# Side-chain replacements in a minibinder for shikimate dehydrogenase

The target is shikimate dehydrogenase from Lactobacillus.

Target sequence: MIASGIILSELRTNAHLTKEKIMTNKITGVDGPITGWLDGHTYLIGLMAYPIRHSMSPTMHNNAFAKLGLNYAYLCFEIGNDKLEGAVNAIRTLDMRGSNVSMPNKKEVIKYLDKLSPASKMCDAVNTIVNDNGVLTGYTTDGIGFVQALKDEGIEIRIKL

Starting binder: MRVRKTGEAVPLTPPDEDGNMILYIADIELEDNDGNIYDLLVLAMVNVDTGEATILEYLLVKR

In silico complex, binder last:
């Protein structure tokens, strides 16, 4: 908890200030899915899929970032297999935090990544890319075990990576 | 409650030297026996080497 508290505190130091500023200094023209004050510290997280224009994911995630005081932004990128290599390389170039990946890219994306989690190797699919100083690792994050643990055993989570 | 929608994890940090990373999990929908729908937002620390997860914080919001 101290290690997680330290990491969480760092995430929230700017986000707590941002959330307070949003609550007291709501900016004209900034509403809805934005985490309030976008600034030079905001990390971008994407979703690479095709088609994706009708997704509510950006609205939902950006509203959640605002509620949790997290200095992140989430956008969809309508990317099929034919543009996937360029999109993945853009994660490195733009120093994005990472991206979710959905149909039709979950398998094809693997060849553009630097590393794979054991779970992604086993299922031959990636739904999450994490950027670690330019090294892109693919994961498959099933949240099902987590939700069931909340229902049955309280708040314990098992996430297969 | 029962799970209506299992959600998606969004990475907030890369793994640290111990293999721990912070995930935010959203788009989880729960339904109780009376038909009320809830959104669940979870901040979790997950170890990428072991698969162990610790809930750091959650928010349950009734629709």
């Amino acid at each position: 908890m101290i290690a997680s508290g330290i990491i969480l505190s760092e995430l929230r130091t700017n986000a707590h200030l941002t959330k307070e500023k949003i609550m007291t200094n709501k900016i004209t023209g900034v509403d809805g899915p934005i985490t309030g004050w976008l600034d030079g510290h905001t990390y971008l997280i994407g979703l690479m899929a095709y088609p994706i224009r009708h997704s509510m994911s950006p609205t939902m995630h950006n509203n959640a970032f605002a509620k949790l005081g997290l200095n992140y932004a989430y956008l969809c990128f309508e990317i099929g297999n034919d543009k996937l290599e360029g999109a993945v390389n853009a994660i490195r170039t733009l120093d994005m935090r990472g991206s979710n990946v959905s149909m039709p890219n979950k398998k094809e994306v693997i060849k553009y990544l630097d590393k794979l989690s054991p779970a992604s190797k086993m299922c031959d699919a990636v739904n999450t890319i994490v950027n670690d100083n330019g090294v892109l690792t693919g994961y498959t994050t099933d949240g099902i075990g987590f939700v069931q643990a909340l229902k049955d055993e309280g708040i314990e989570i098992r996430i297969k990576l | 409650m029962r799970v209506r929608k299992t959600g998606e994890a969004v990475p907030l940090t890369p793994p640290d030297e111990d293999g721990n990373m912070i995930l935010y999990i959203a788009d989880i929908e729960l339904e109780d026996n009376d038909g009320n729908i809830y959104d669940l937002l979870v901040l979790a620390m997950v170890n990428v080497d072991t698969g162990e997860a610790t809930i750091l914080e959650y928010l349950l919001v009734k629709r």

All structures and effects on binding here are computed rather than measured.

## Trial 1: T6->V

Binder T6, in strand 1, rests against target I144. After T6->V, is the binder predicted to bind more or less avidly?

Result: Apparently neither, so the starting design stays. The pose shifts, and V6 has no lasting contact with the target. The contact with I144 seems dispensable.

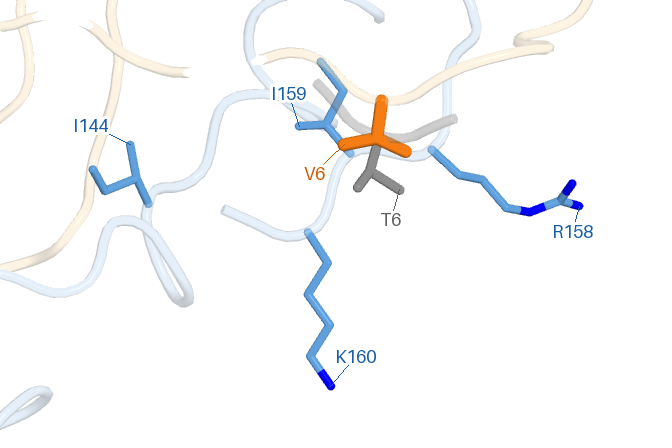
T6->V near target I144 and I159, with the old side chain gray, the new one orange and target residues blue. Only one of the repeated predictions is pictured each time, with dashes for its possible hydrogen bonds; only those that persist from model to model count as bonds in the text.

## Trial 2: I55->Y

Binder I55, in strand 5, lies against target L150. What happens to predicted binding in the I55->Y variant?

Result: It likely drops sharply, and I55 stays. The variant cannot be placed reliably on the target. Tyrosine may be too bulky or polar for this hydrophobic spot.

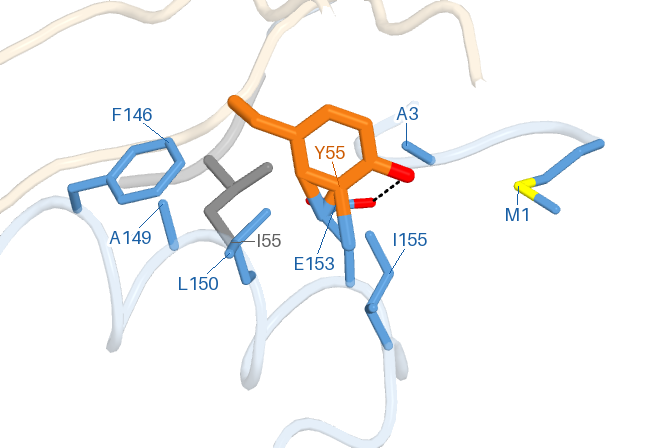
I55->Y beside target F146, A149 and L150.

## Trial 3: I25->S and G51->K

Binder I25, in strand 2, meets target F146, while G51, in strand 5, grazes target R158 and I159. Do I25->S and G51->K affect modelled binding?

Result: They seem to: it weakens greatly, and neither is kept. No dependable pose emerges. Serine may offer F146 too little nonpolar surface, but lysine could also strain a backbone suited to glycine.

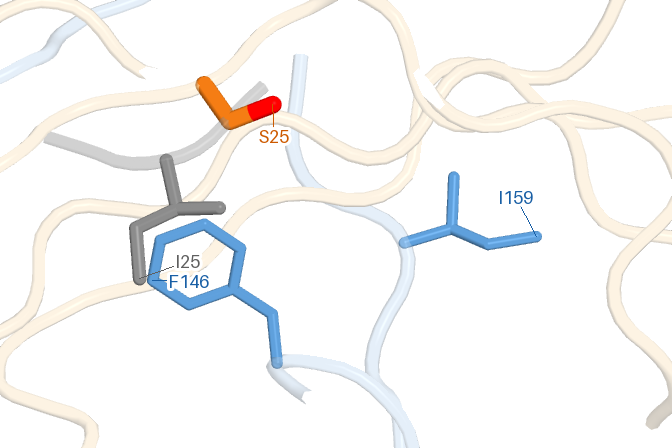
I25->S with target F146 and I159.

## Trial 4: I22->T

Binder I22, in strand 2, touches target L11. How does the I22->T variant compare with the best design so far in predicted affinity?

Result: It matches that design closely and is not adopted. The binder shifts, T22 finds no steady partner, and binder T6 leaves target I144. Those contacts apparently contribute little.

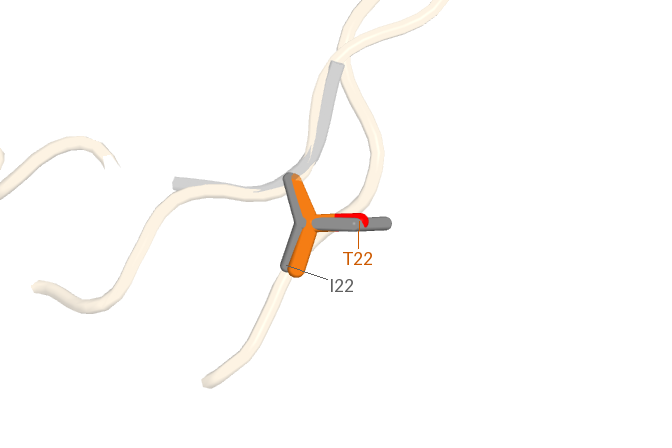
I22->T, with the old binder overlaid on the new pose and no target residue near enough to draw.

## Trial 5: P15->I

Binder P15, in a loop, brushes target V130, D132 and Y139. Does P15->I improve predicted binding?

Result: No, it makes predicted binding far worse, so P15 stays. The variant has no convincing placement. Since proline touches so little here, its role may be to hold the loop in shape.

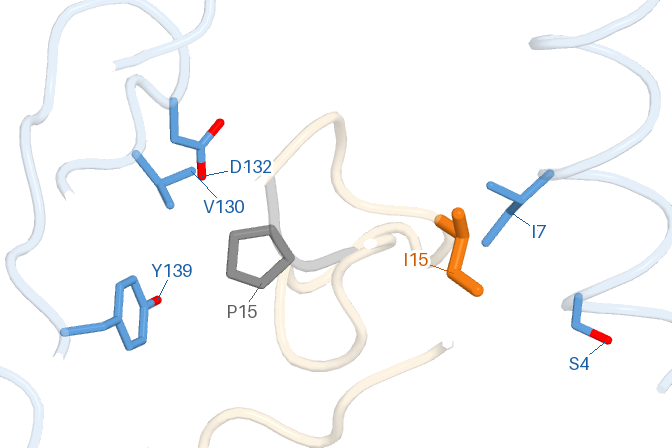
P15->I overlaid on the earlier pose, near target V130, D132 and Y139.

## Trial 6: I25->Y and L59->Y

Binder I25 contacts target F146, whereas L59, in strand 5, has no consistent partner. Is it correct that the variant with I25->Y and L59->Y outperforms the best design so far in predicted binding?

Result: It is predicted to, and both replacements are carried forward. Y25 meets target G143 as well as F146, and Y59 reaches target L68. The broad rings may cover these helical surfaces better, though neither can be credited alone.

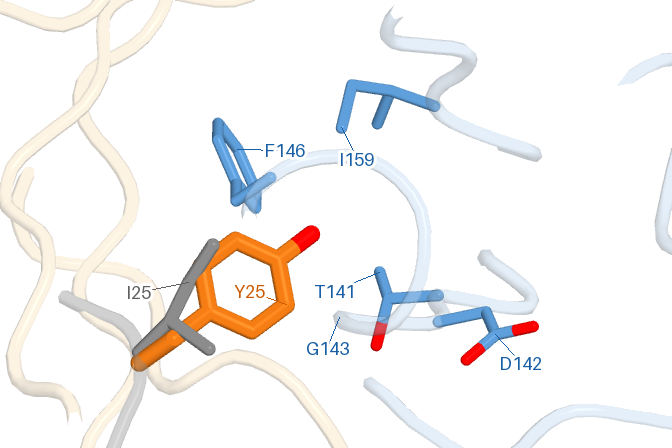
I25->Y beside target T141, D142, G143 and F146.

## Trial 7: E8->P

Binder E8, in a loop, leans on target N127. After E8->P, is the binder expected to bind more or less avidly?

Result: More avidly, the prediction suggests, and P8 is kept. It touches target N100 and N127. In the shifted pose, binder T6 hydrogen-bonds to target D142, while binder Y24 loses target H61 and F65. Proline restricts the backbone and may hold the loop ready to meet the target's strands.

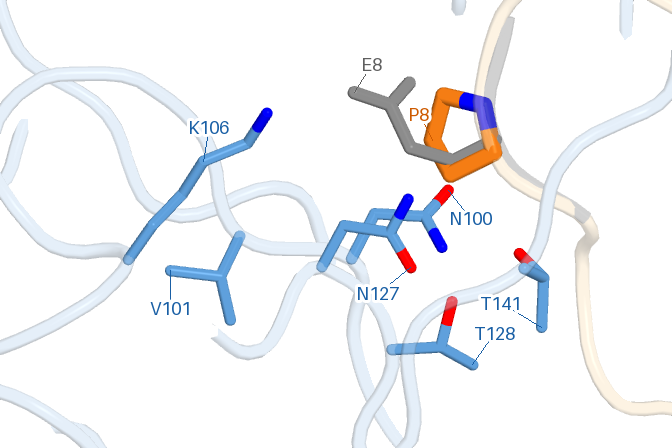
E8->P near target N100, N127 and T141.

## Trial 8: Y24->L

Binder Y24, in strand 2, now sits against target A64 and L68. What happens to predicted binding in the Y24->L variant?

Result: It likely goes up, and L24 joins the best design so far. L24 contacts target F65 and L68. Binder V10 gains target F65 and binder L41 gains target A64, although the T6 hydrogen bond disappears. The smaller leucine may let its neighbours settle onto this hydrophobic patch.

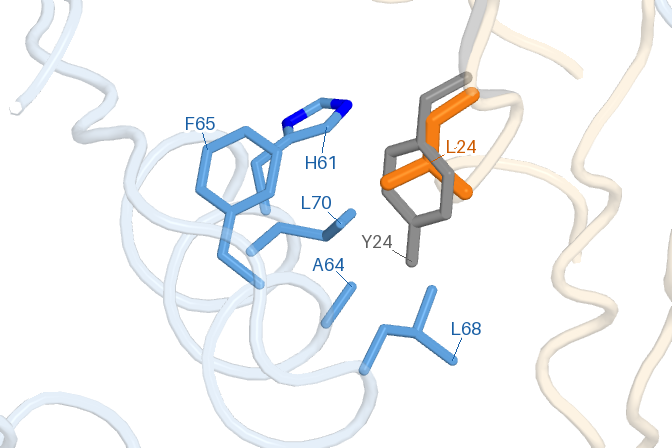
Y24->L among target A64, F65 and L68.

## Trial 9: Y58->M

Binder Y58, in strand 5, rests on target L150 and I155. Does Y58->M affect modelled binding?

Result: It doesn't appear to, and Y58 stays. M58 only skims L150. As the pose moves, binder L40 trades target L150 for I157, and binder L60 reaches target I159, among other exchanges. Gains may offset losses.

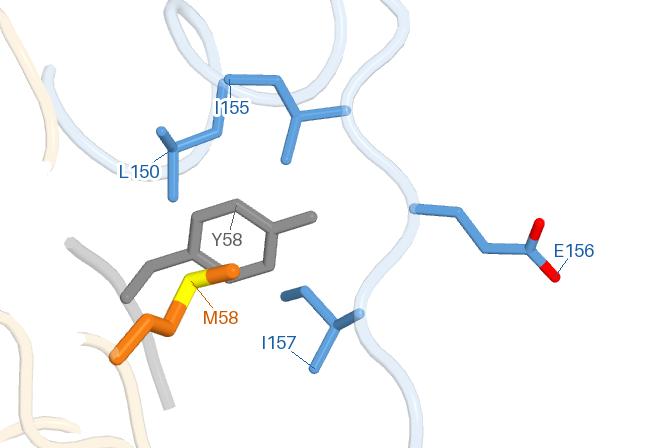
Y58->M with target L150, I155 and I157.

## Trial 10: L12->W

Binder L12, in a loop, lies against target Y72 and makes a backbone hydrogen bond to it. How does the L12->W variant compare with the best design so far in predicted affinity?

Result: It falls far short, so L12 stays. W12 keeps both interactions and adds target I22 and L70. Binder Y59 gains target K67, while binder P14 loses target R97. These contacts hardly explain so large a drop; perhaps tryptophan crowds the loop.

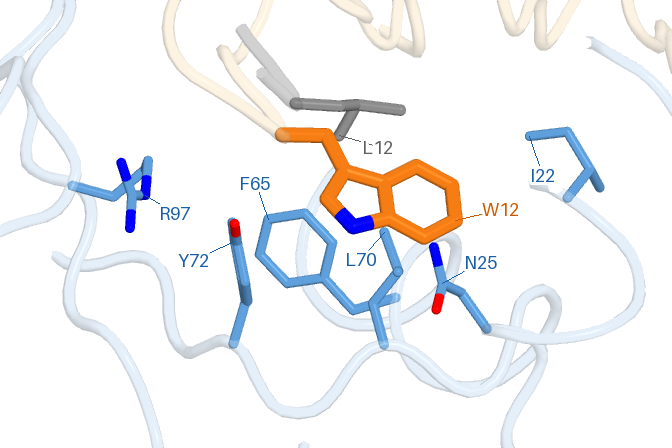
L12->W among target I22, L70, Y72 and R97.

## Trial 11: Y25->E

Binder Y25 now spans target T141, D142, G143 and F146. Does Y25->E improve predicted binding?

Result: No, predicted binding worsens, and Y25 stays. E25 retains only G143 and F146. Binder A53 and I55 lose target F146, though binder A9 gains it. A carboxylate probably suits this position poorly, beside an aromatic ring and the acidic D142.

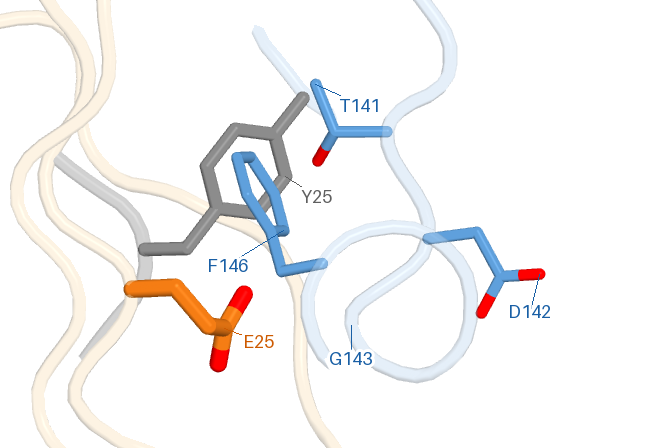
Y25->E beside target T141, D142, G143 and F146.

## Trial 12: L24->G and Y59->R

Binder L24 touches target F65 and L68, and binder Y59 shares L68. Is it correct that the variant with L24->G and Y59->R beats the best design so far in predicted binding?

Result: No, it underperforms, and neither replacement is kept. The pose shifts, G24 has no stable contact, and binder Y25 loses target T141. R59 keeps L68 and hydrogen-bonds to the backbone of target K67. Losing leucine's hydrophobic surface is a plausible cause, but the two effects cannot be separated.

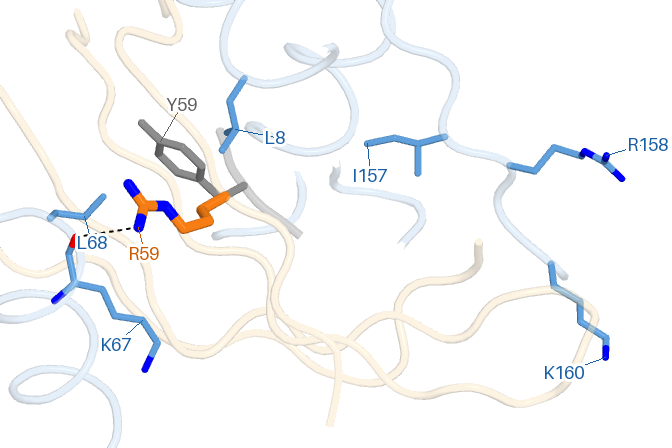
Y59->R near target K67 and L68.

## Trial 13: Y58->R

Binder Y58 contacts target L150 and I155. After Y58->R, is the binder predicted to bind more or less avidly?

Result: Apparently neither; predicted binding looks unchanged, and Y58 stays. R58 keeps I155, perhaps through its aliphatic stem. With methionine also tolerated, this position seems not to need a ring.

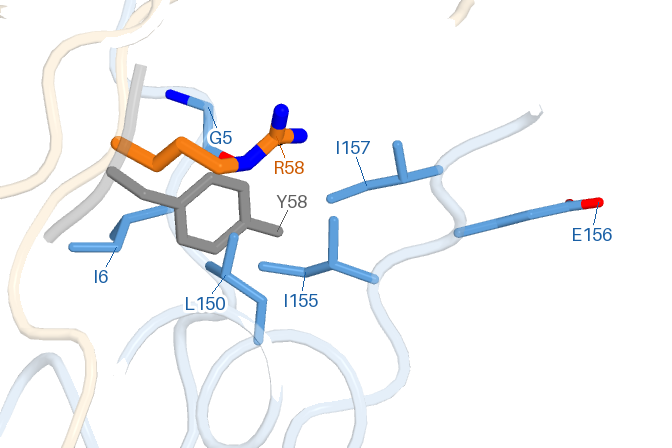
Y58->R with target L150 and I155.

## Trial 14: P8->R and L23->I

Binder P8 meets target N100 and N127, while L23, in strand 2, just reaches target T141. What happens to predicted binding with P8->R and L23->I?

Result: It likely goes down, and both are dropped. R8 touches target L47 and N100 and hydrogen-bonds to target S57, but leaves N127. I23 meets target F146. In the altered pose, binder A26 and D27 gain target H61, and binder Y25 loses T141. Losing proline's rigidity may outweigh the gains, though I23 could also be responsible.

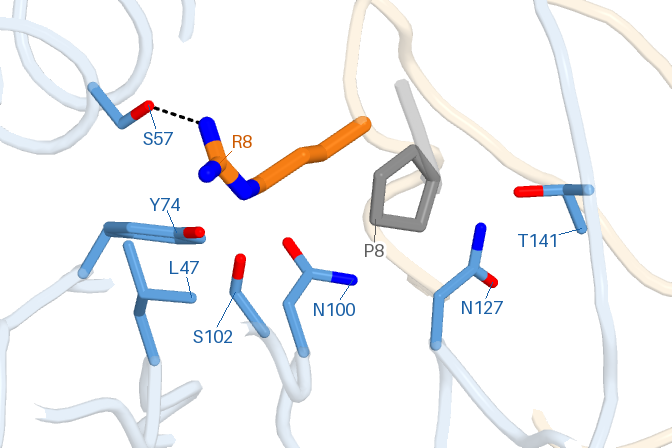
P8->R among target L47, S57, N100 and N127.

## Trial 15: L12->E and V48->A

Binder L12 engages target Y72, and V48, in another loop, touches target Y139. Do L12->E and V48->A affect modelled binding?

Result: They seem to: it weakens greatly, so neither is kept. E12 holds Y72 and adds target L70 and a backbone hydrogen bond to target R97. A48 still touches Y139, but binder P11 loses target T128. Placing a charge among nonpolar groups may be costly, as may shrinking V48.

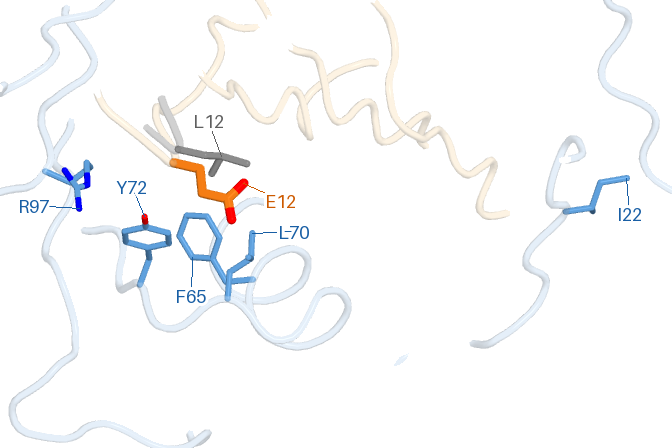
L12->E near target L70, Y72 and R97.

## Trial 16: E57->D

Binder E57, in strand 5, has no persistent target contact in the best design so far. How does the E57->D variant compare in predicted affinity?

Result: It is a close match, and E57 stays. The pose shifts, D57 touches target R12 and forms a salt bridge with target K19, and binder Y58 gains target L11. The bridge may only repay the cost of stripping water from its charges.

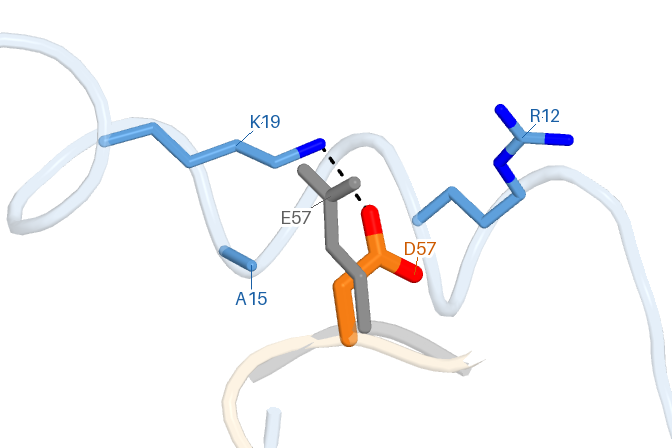
E57->D with target R12, A15 and K19.

## Trial 17: G7->N

Binder G7, in a loop, lightly touches target G143. Does G7->N improve predicted binding?

Result: No, it makes predicted binding worse, and G7 stays. N7 still only grazes G143, but the binder moves: its Y58 loses target I155 and its L60 gains target I159. The local contacts offer no explanation; glycine may allow a backbone shape that asparagine adopts less readily.

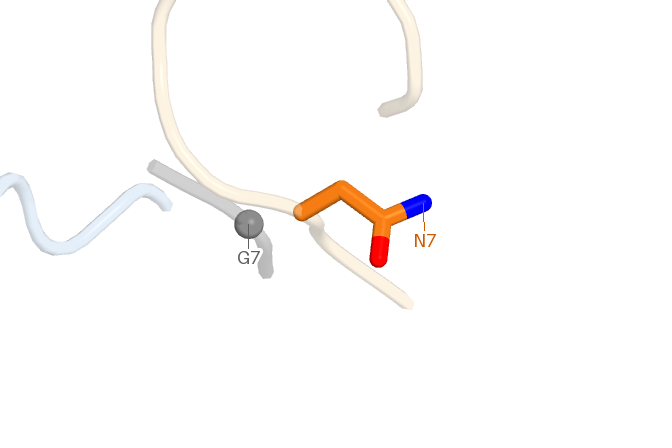
G7->N, with no target residue near enough to draw.

## The best design and what the predictions favor

The overall best is the design from trial 8, carrying E8->P, Y24->L, I25->Y and L59->Y. It is predicted to bind far better than the start, with a confidently modelled interface.

Final binder: MRVRKTGPAVPLTPPDEDGNMILLYADIELEDNDGNIYDLLVLAMVNVDTGEATILEYYLVKR

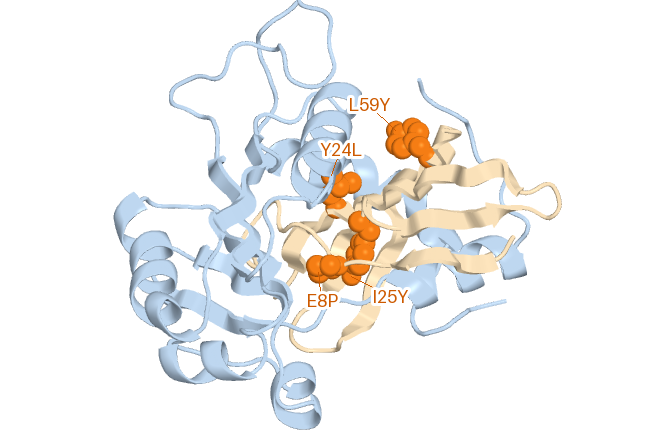
The final complex, with the target pale blue, the binder pale orange and side chains that differ from the start as orange spheres.

The predictions favor a well-shaped binder loop, with A9 making backbone hydrogen bonds to target N100 and T141, and L12 to target Y72. They prefer glycine at binder position 7, proline at 8 and 15, and leucine at 12.

They also favor hydrophobic cover for two helical patches. Target F65 and L68 suit leucine at binder position 24, with Y59 alongside. Target F146 and L150 suit an uncharged, bulky residue at 25 and isoleucine at 55. The gain from Y25 and Y59 is shown only as a pair. Binder positions 6, 22, 57 and 58 tolerate the replacements tried.

The predictions disfavor large aromatics at 12 and 55, and negative charge at 25 and possibly 12. Extra contacts, hydrogen bonds or salt bridges do not by themselves bring better predicted binding.